Substitutions in a minibinder against a bacterial transcriptional repressor

The starting design was an 88-residue minibinder that laid its last strand alongside a strand of its target, a bacterial transcriptional repressor. Structures and outcomes here were all computed, with binding judged from predicted interfaces rather than measured.

Target sequence: MERDTAQRRAIKQAFSDAGRPLGPQEILAAAGKAIDGLGIATVYRTINGLIADDWLVEVQIPGDSSRYEVAGLKHHHHFACRSCERVFDVPGCAHHLDARLPSGFNVEAHDVMLYGTCDTCAAGGKGKPAKTAAKTPAKPAANVRRRSGRR

Starting binder sequence: GITELIIVGDANNRIKIFGFDANGNVPPYYEEYDADTNTYTRRPLPAAVRARLSSRDYRARFRTVWRVLRALGAEPPYMIRLRVRRRR

Co-folded model of the target and the binder:
């Protein structure tokens, strides 16, 4: 337990700093600044423990891997950016589709997911060059890469 | 009866409404609401699509609808999952 305390604290701090749902790789990048040697497996184990303690909840993102956010927040919805893949909280109840249902249903619970382009991506306007494998040119000018292999 | 709805928007001011009963069974149709005409139209669900939707458990349905729509070339601007109870 002692060795997990610093890792758990760093991960909790990552959520406080971000103020939005985070995926495991985002957590690793943020908390890894405070903890040397933090690995993705530890991040997953810590997330699972924090869910078991009711400190985190899972946010399912159709079409993408899950994110996680601090539990106990006021009712809200989520927005997923198609460009940078970050997920943001949308406060309040922004959608009123219950009045458009084809029959007389009572709504007991709802989950809303919006998709679009976030302010940062709309302002910056660029995809990172996806590590363009310089189009791995069929012939890199000179070099042999090491082979990956078989393995 | 229907206990869960998944609502998917599109770019044409329309929504698709998929219904599921308590056992996860899916009718052979979904409904499309057209806000321009304020009408609902039943559209057939192809058998292969229906089979994929009907065999999923509750936790996977939201994700499964997304996968089906993407396979058909759609990129919905939103999805809403509603847990519902019919009024009596």
């Amino acid at each position: 337990m002692e060795r997990d305390t610093a890792q758990r604290r760093a991960i909790k701090q990552a959520f406080s700093d971000a103020g939005r749902p985070l995926g495991p790789q985002e957590i690793l990048a943020a908390a890894g600044k405070a903890i040397d040697g933090l690995g993705i497996a530890t991040v997953y184990r810590t997330i699972n423990g924090l869910i078991a303690d009711d400190w985190l909840v899972e946010v399912q993102i159709p079409g993408d891997s899950s994110r996680y956010e601090v539990a106990g927040l006021k009712h809200h919805h989520h927005f997923a950016c198609r460009s940078c893949e970050r997920v943001f909280d949308v406060p309040g109840c922004a959608h009123h589709l219950d009045a458009r249902l084809p029959s007389g249903f009572n709504v007991e619970a709802h989950d809303v997911m919006l998709y679009g382009t976030c302010d940062t991506c709309a302002a910056g306007g660029k995809g990172k060059p996806a590590k363009t494998a310089a189009k791995t040119p069929a012939k890199p000018a000179a070099n042999v890469r090491r082979r990956s292999g078989r393995r | 009866g229907i206990t869960e709805l998944i609502i998917v928007g599109d770019a044409n001011n329309r929504i698709k409404i998929f219904g599921f009963d308590a056992n996860g069974n899916v009718p052979p149709y979904y409904e499309e609401y057209d806000a321009d005409t304020n009408t609902y139209t039943r559209r057939p669900l192809p058998a292969a699509v229906r089979a994929r939707l009907s065999s999923r458990d509750y936790r996977a349905r939201f994700r499964t609808v997304w996968r089906v729509l993407r396979a058909l070339g759609a990129e919905p601007p939103y999805m809403i999952r509603l847990r519902v109870r019919r009024r009596r």

Binder residues 77 to 87 made backbone hydrogen bonds along the target stretch from Tyr115 to Gly104. Binder Tyr78, Ile80, Leu82 and Val84 lay against a nonpolar surface that included target Leu97, Leu101, Val107, Val112 and Leu114, while binder Arg81, Arg83 and Arg85 formed salt bridges with target Asp111 and Glu108. On one flank, the binder's second helix covered target Pro62. On the other, its remaining strands and N-terminus met target Arg100, Pro102 and Phe105. Each trial made substitutions in the running best, initially this design, and was compared with it.

Trial 1 made L5Y and R83N, which were predicted to hinder binding. Binder Leu5 had rested on target Phe105, and binder Arg83 had formed a salt bridge with target Glu108. The variant could not be placed reliably, so added bulk and lost charge were both possible causes.

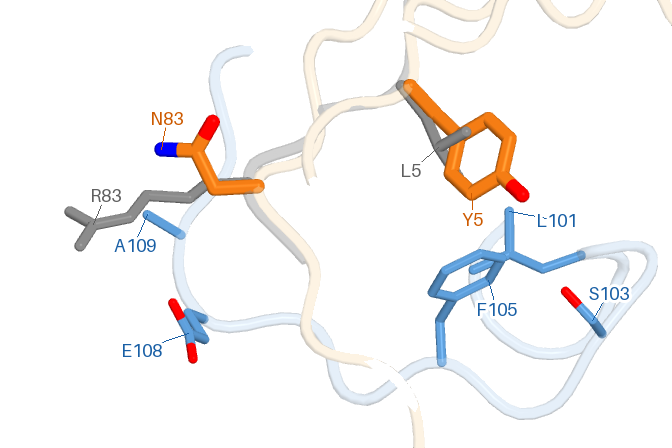
L5Y and R83N overlaid on the earlier pose near target Phe105 and Glu108, with old side chains gray, new ones orange and target residues blue. The close-ups each come from a single predicted structure, whose polar contacts are dashed; only those that persist from model to model count as bonds in the text.

In trial 2, I2D with R85W was computed to be a strongly affinity-reducing change. No dependable pose emerged. Aspartate may have suited target Phe105 poorly where binder Ile2 had touched it, and tryptophan could not reproduce the salt bridge from binder Arg85 to target Glu108.

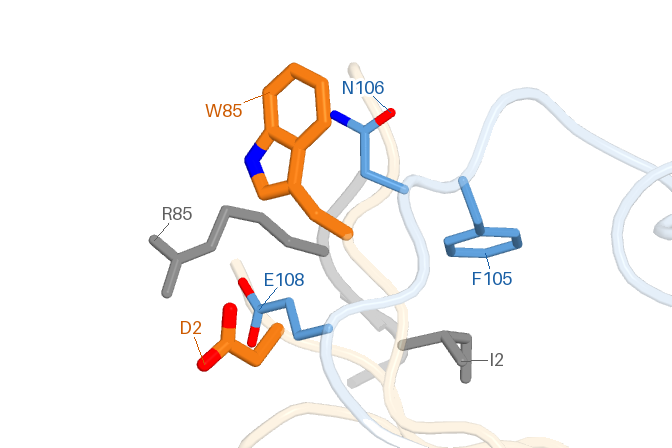
I2D and R85W overlaid on the earlier pose near target Phe105, Asn106 and Glu108.

Trial 3 introduced I15E and W66Y, which raised predicted affinity. Binder Tyr66 kept the tryptophan's packing on target Pro62, Gly63 and Tyr115 and added a hydrogen bond to target Arg82, plausibly through its hydroxyl. Neither residue at binder position 15 made steady contact. The pose also shifted, bringing binder Glu75 against target Arg82 and loosening contacts with target Pro102, Phe105 and Val107, so the credit could not be assigned. This variant became the running best.

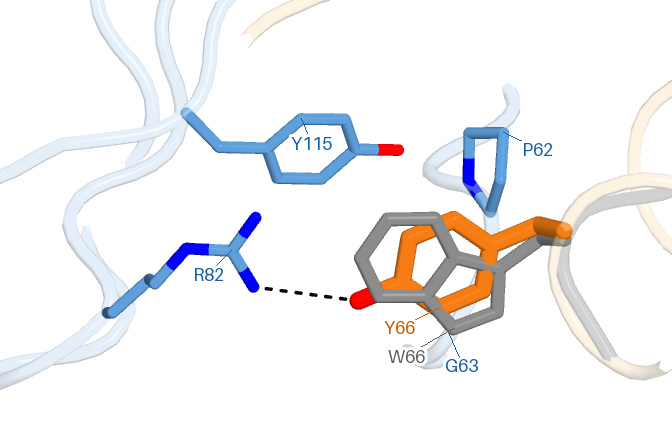
W66Y, with the old binder overlaid on the new pose, beside target Pro62, Gly63, Arg82 and Tyr115.

Under Y78I and I80L, in trial 4, modelled binding was far worse. Binder Tyr78 had lain on target Leu114, and binder Ile80 on target Val112. Both replacements were hydrophobic, yet the pose became uncertain, suggesting that shape mattered along this strand.

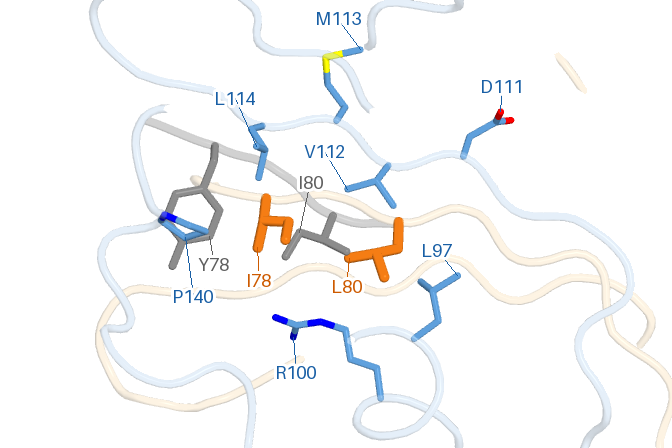
Y78I and I80L near target Leu97, Val112 and Leu114.

According to the prediction for trial 5, L5E and R83S made the binder much worse at holding the target. No trustworthy pose was found. Serine removed the salt bridge from binder Arg83 to target Glu108. Binder Leu5 had no steady target contact in the running best, so any harm from glutamate may have come through the binder's own packing.

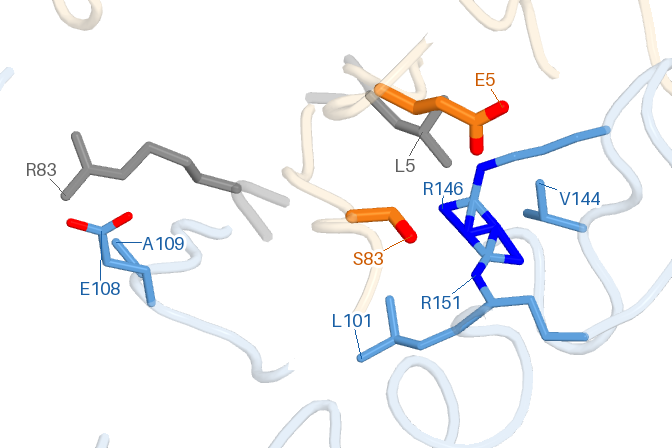
L5E and R83S overlaid on the earlier pose near target Leu101, Glu108 and Ala109.

Trial 6 combined E15Y and Y58L, which were expected to hinder binding. Binder Tyr15 packed against and hydrogen-bonded to target Arg100, where the glutamate had made no steady contact, and binder Leu58 lost the tyrosine's faint touch on target Asp111. The variant gained contacts overall, so they did not explain the result.

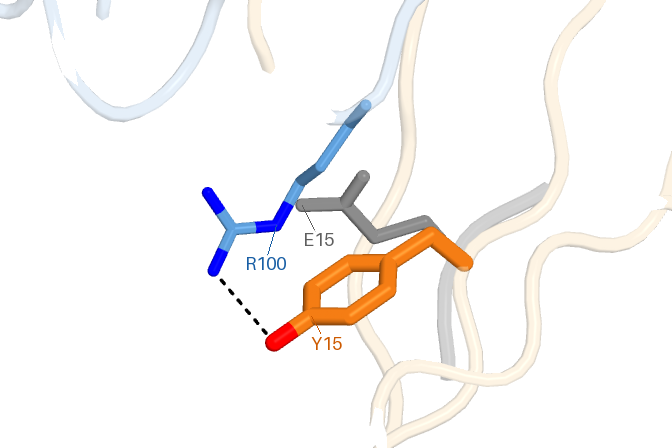
E15Y, with the old binder overlaid on the new pose, beside target Arg100.

In trial 7, Y40R with R86K was an affinity-enhancing change in the model. Binder Tyr40 had by then lost steady contact, whereas arginine reached the backbone of target Arg100 and Leu101. Backbone carbonyls near a helix end are natural partners for such a hydrogen-bond donor, which may have helped. Binder Lys86 lay on target Phe105 as the arginine had, and binder Ile17 gained contact with target Arg100. Both substitutions were carried forward.

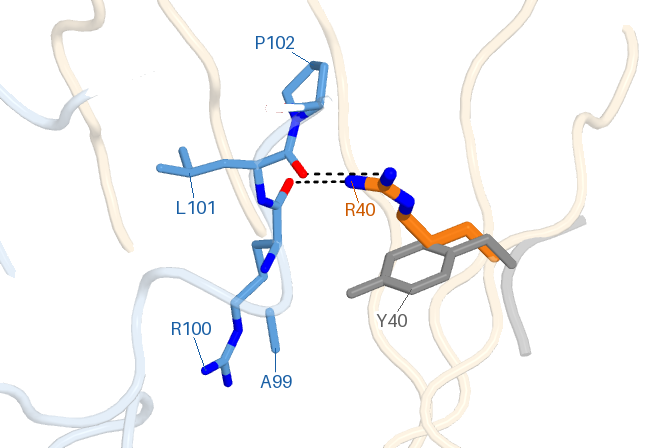
Y40R, with the old binder overlaid on the new pose, beside target Ala99 to Pro102.

Trial 8 made R83N and R87L, which left predicted affinity about unchanged. Both binder positions kept their backbone hydrogen bonds, though Leu87 lost the arginine's hydrogen bond to target Asn106. The tolerance of R83N cast suspicion on L5Y in trial 1, but only tentatively, since binder Arg83 no longer had its salt bridge in this running best. Neither substitution was kept.

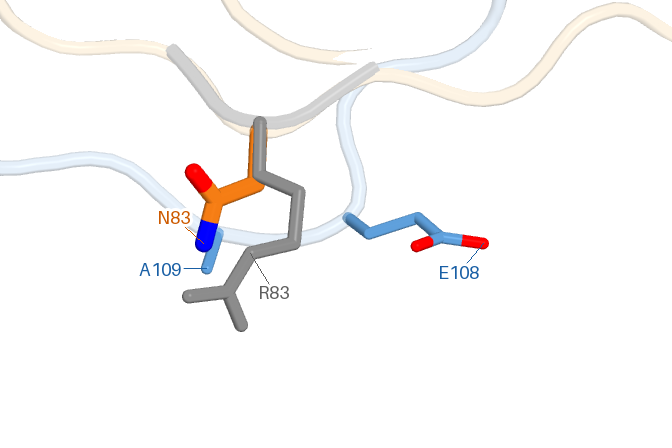
R83N beside target Glu108 and Ala109.

Under Y66L and M79V, in trial 9, computed binding was far worse. Binder Leu66 still touched target Pro62 but no longer reached target Gly63 or Tyr115. Binder Val79 retained the methionine's contact with target Pro62 and its backbone pairing with target Met113. Losing the broad aromatic ring seemed the likelier cause, although the shorter valine may have contributed.

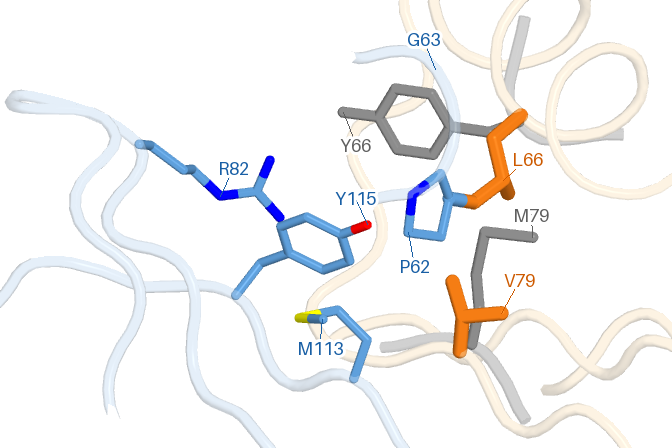
Y66L and M79V near target Pro62, Gly63, Met113 and Tyr115.

In trial 10, I7T and Y78F were predicted to make the binder far worse at holding the target. Binder Ile7 had packed against target Arg100, and binder Tyr78 against target Leu114 and Ala141. With no reliable pose, it was unclear whether the more polar threonine or the missing tyrosine hydroxyl mattered more.

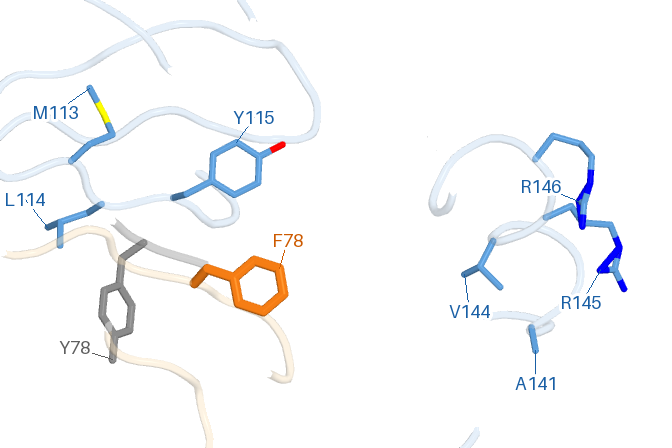
Y78F near target Leu114, Tyr115 and Ala141.

Trial 11 paired K86R with R87M, which were roughly binding-neutral in the prediction and were not kept. Binder Arg86 lay on target Phe105 as lysine had. Binder Met87 preserved the backbone bond to target Gly104 and traded a hydrogen bond to target Asn106 for contact with Phe105. As in trial 8, position 87 seemed not to need its charge.

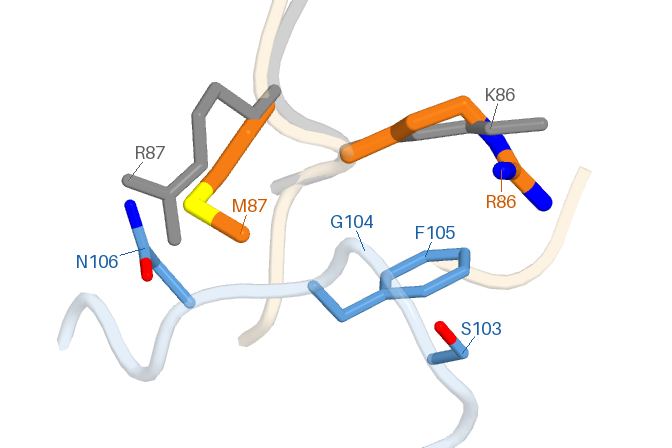
K86R and R87M beside target Gly104, Phe105 and Asn106.

In trial 12, E15Y with R59E was modelled as a strongly affinity-reducing change. In the running best, binder Glu15 now formed a salt bridge with target Arg100, and binder Arg59 formed one with target Glu58. Both were lost, although Tyr15 again packed against and hydrogen-bonded to target Arg100. Placing a glutamate near target Glu58 may also have introduced repulsion.

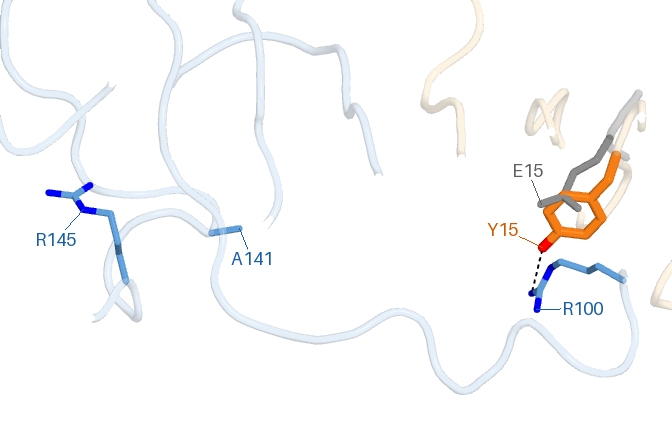
E15Y beside target Arg100.

Trial 13 introduced E15I and E75R, which lowered predicted affinity. Binder Ile15 touched target Arg100 without pairing with its charge. Binder Arg75 put a positive charge close to target Arg82, where the glutamate had made a salt bridge. The result suggested that these target arginines favored acidic partners, though the substitutions were not tested separately.

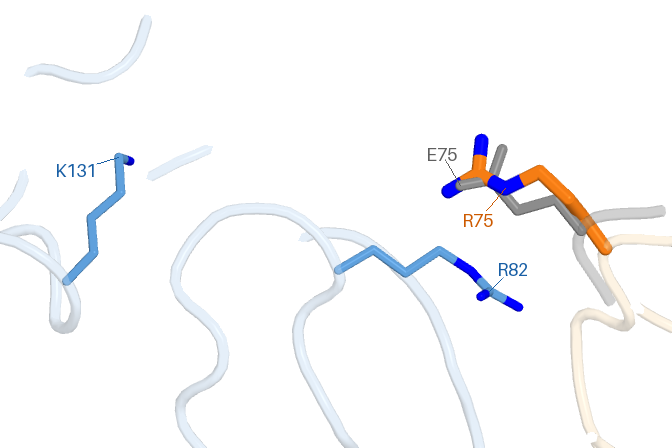
E75R near target Arg82.

Under N38Q and R85K, in trial 14, modelled binding was essentially unaffected, and the running best stayed. Binder Gln38 lost the asparagine's marginal contact with target Ala99. Binder Lys85 kept the backbone pairing with target Asn106 and still lay against target Glu108, but without the salt bridge, which therefore appeared dispensable.

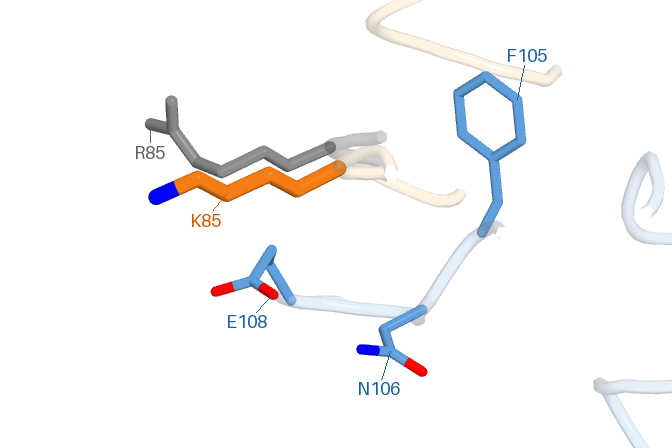
R85K beside target Asn106 and Glu108.

According to the prediction for trial 15, A11D and R40Y made the binder no better or worse at holding the target. Binder Asp11 only grazed target Lys135, where alanine had made no steady contact. Binder Tyr40 hydrogen-bonded to the backbone of target Ala99 instead of Arg100 and Leu101. Arginine thus seemed unnecessary here, despite trial 7, but the running best retained it.

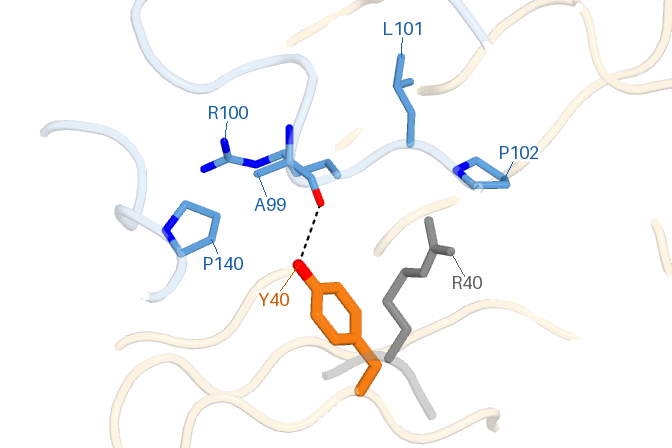
R40Y beside target Ala99, Arg100 and Leu101.

Trial 16 made I2L and L69V, which were predicted to help binding. Binder Ile2 had only brushed target Phe105, whereas leucine settled against both target Pro102 and Phe105. Binder position 69 had no steady contact before or after. Better coverage of this nonpolar patch was the likelier explanation, though valine could have acted within the binder. This variant became the running best.

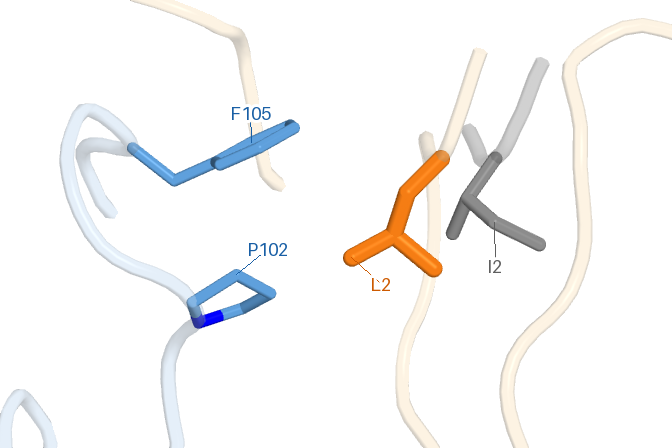
I2L beside target Pro102 and Phe105.

In trial 17, R40H with R81N was computed to be a roughly affinity-neutral change and was not adopted. Binder His40 kept the arginine's backbone bond to target Ala99 and its packing on target Arg100, but not the bond to the Arg100 backbone. Binder Asn81 gave up a salt bridge with target Asp111 and a hydrogen bond to target Gln60 while preserving the strand pairing, which apparently mattered more.

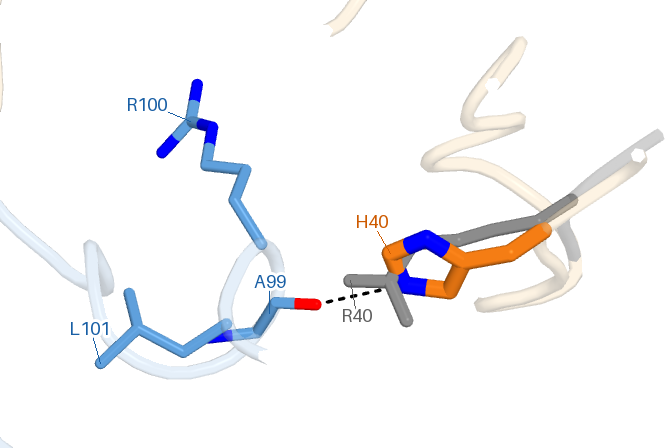
R40H beside target Ala99, Arg100 and Leu101.

Trial 18 introduced Y58R and P77S, which raised predicted affinity. Binder position 58 had no steady contact in either form, and binder Ser77 kept the proline's backbone pairing with target Tyr115. Elsewhere, binder Met79 gained packing on target Tyr115 and binder Phe62 on target Gln60, while binder Glu75 lost its packing on target Arg82. Removing proline may have let the strand settle, but the contacts did not establish a cause. Both substitutions were carried forward.

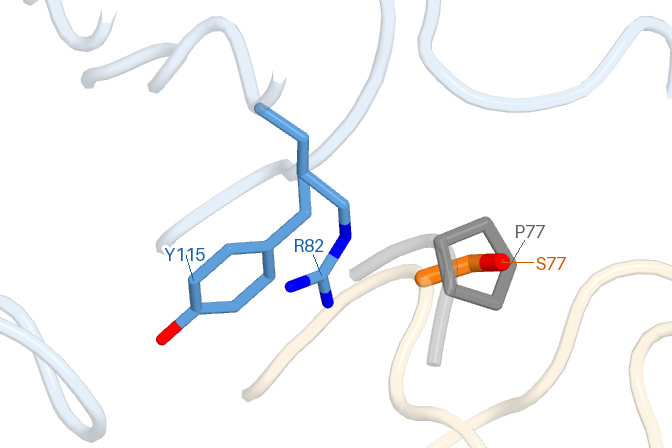
P77S near target Arg82 and Tyr115.

Under L82A and K86A, in trial 19, predicted binding was little affected. Binder Ala82 only skimmed target Leu97, Val107 and His110, against which leucine had packed, while binder Ala86 still touched target Phe105. New packing from binder Val84 onto target Val107 may have compensated. The running best stayed.

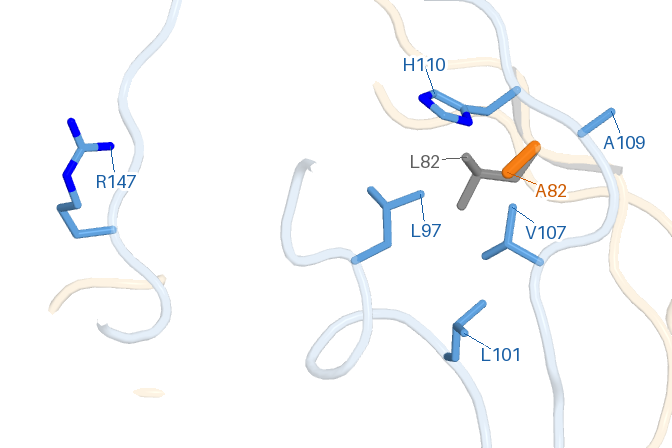
L82A near target Leu97, Val107 and His110.

The overall best was the design from trial 18, carrying I2L, I15E, Y40R, Y58R, W66Y, L69V, P77S and R86K. It was predicted to bind far better than the starting design, with a confidently modelled interface.

Final binder sequence: GLTELIIVGDANNREKIFGFDANGNVPPYYEEYDADTNTRTRRPLPAAVRARLSSRDRRARFRTVYRVVRALGAEPSYMIRLRVRKRR

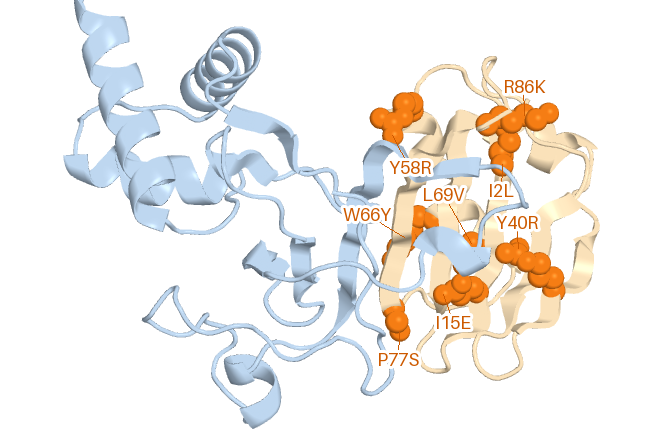
The final complex, with the target pale blue, the binder pale orange and side chains that differ from the start as orange spheres.

Overall, the predictions favored a binder strand paired with the target from Gly104 to Tyr115, with Tyr78, Met79 and Ile80 retained against target Leu114, Pro62 and Val112. On the flanks, they favored an aromatic residue at binder position 66 over target Pro62, Gly63 and Tyr115, and leucine at position 2 against target Pro102 and Phe105. The favored charges were binder Glu15 opposite target Arg100, binder Glu75 opposite target Arg82, and binder Arg59 opposite target Glu58. Binder position 40 accepted arginine, tyrosine or histidine, each able to donate a hydrogen bond to the target backbone.

Binder positions 81, 82, 83, 85, 86 and 87 each tolerated some replacement with their backbone still against the target. The predictions disfavored variants that put like charges together, removed the ring at position 66, altered positions 78 and 80, replaced Leu5 or Ile7, or placed aspartate at position 2 alongside tryptophan at 85. Because every trial changed two residues, these preferences for individual positions remained inferences.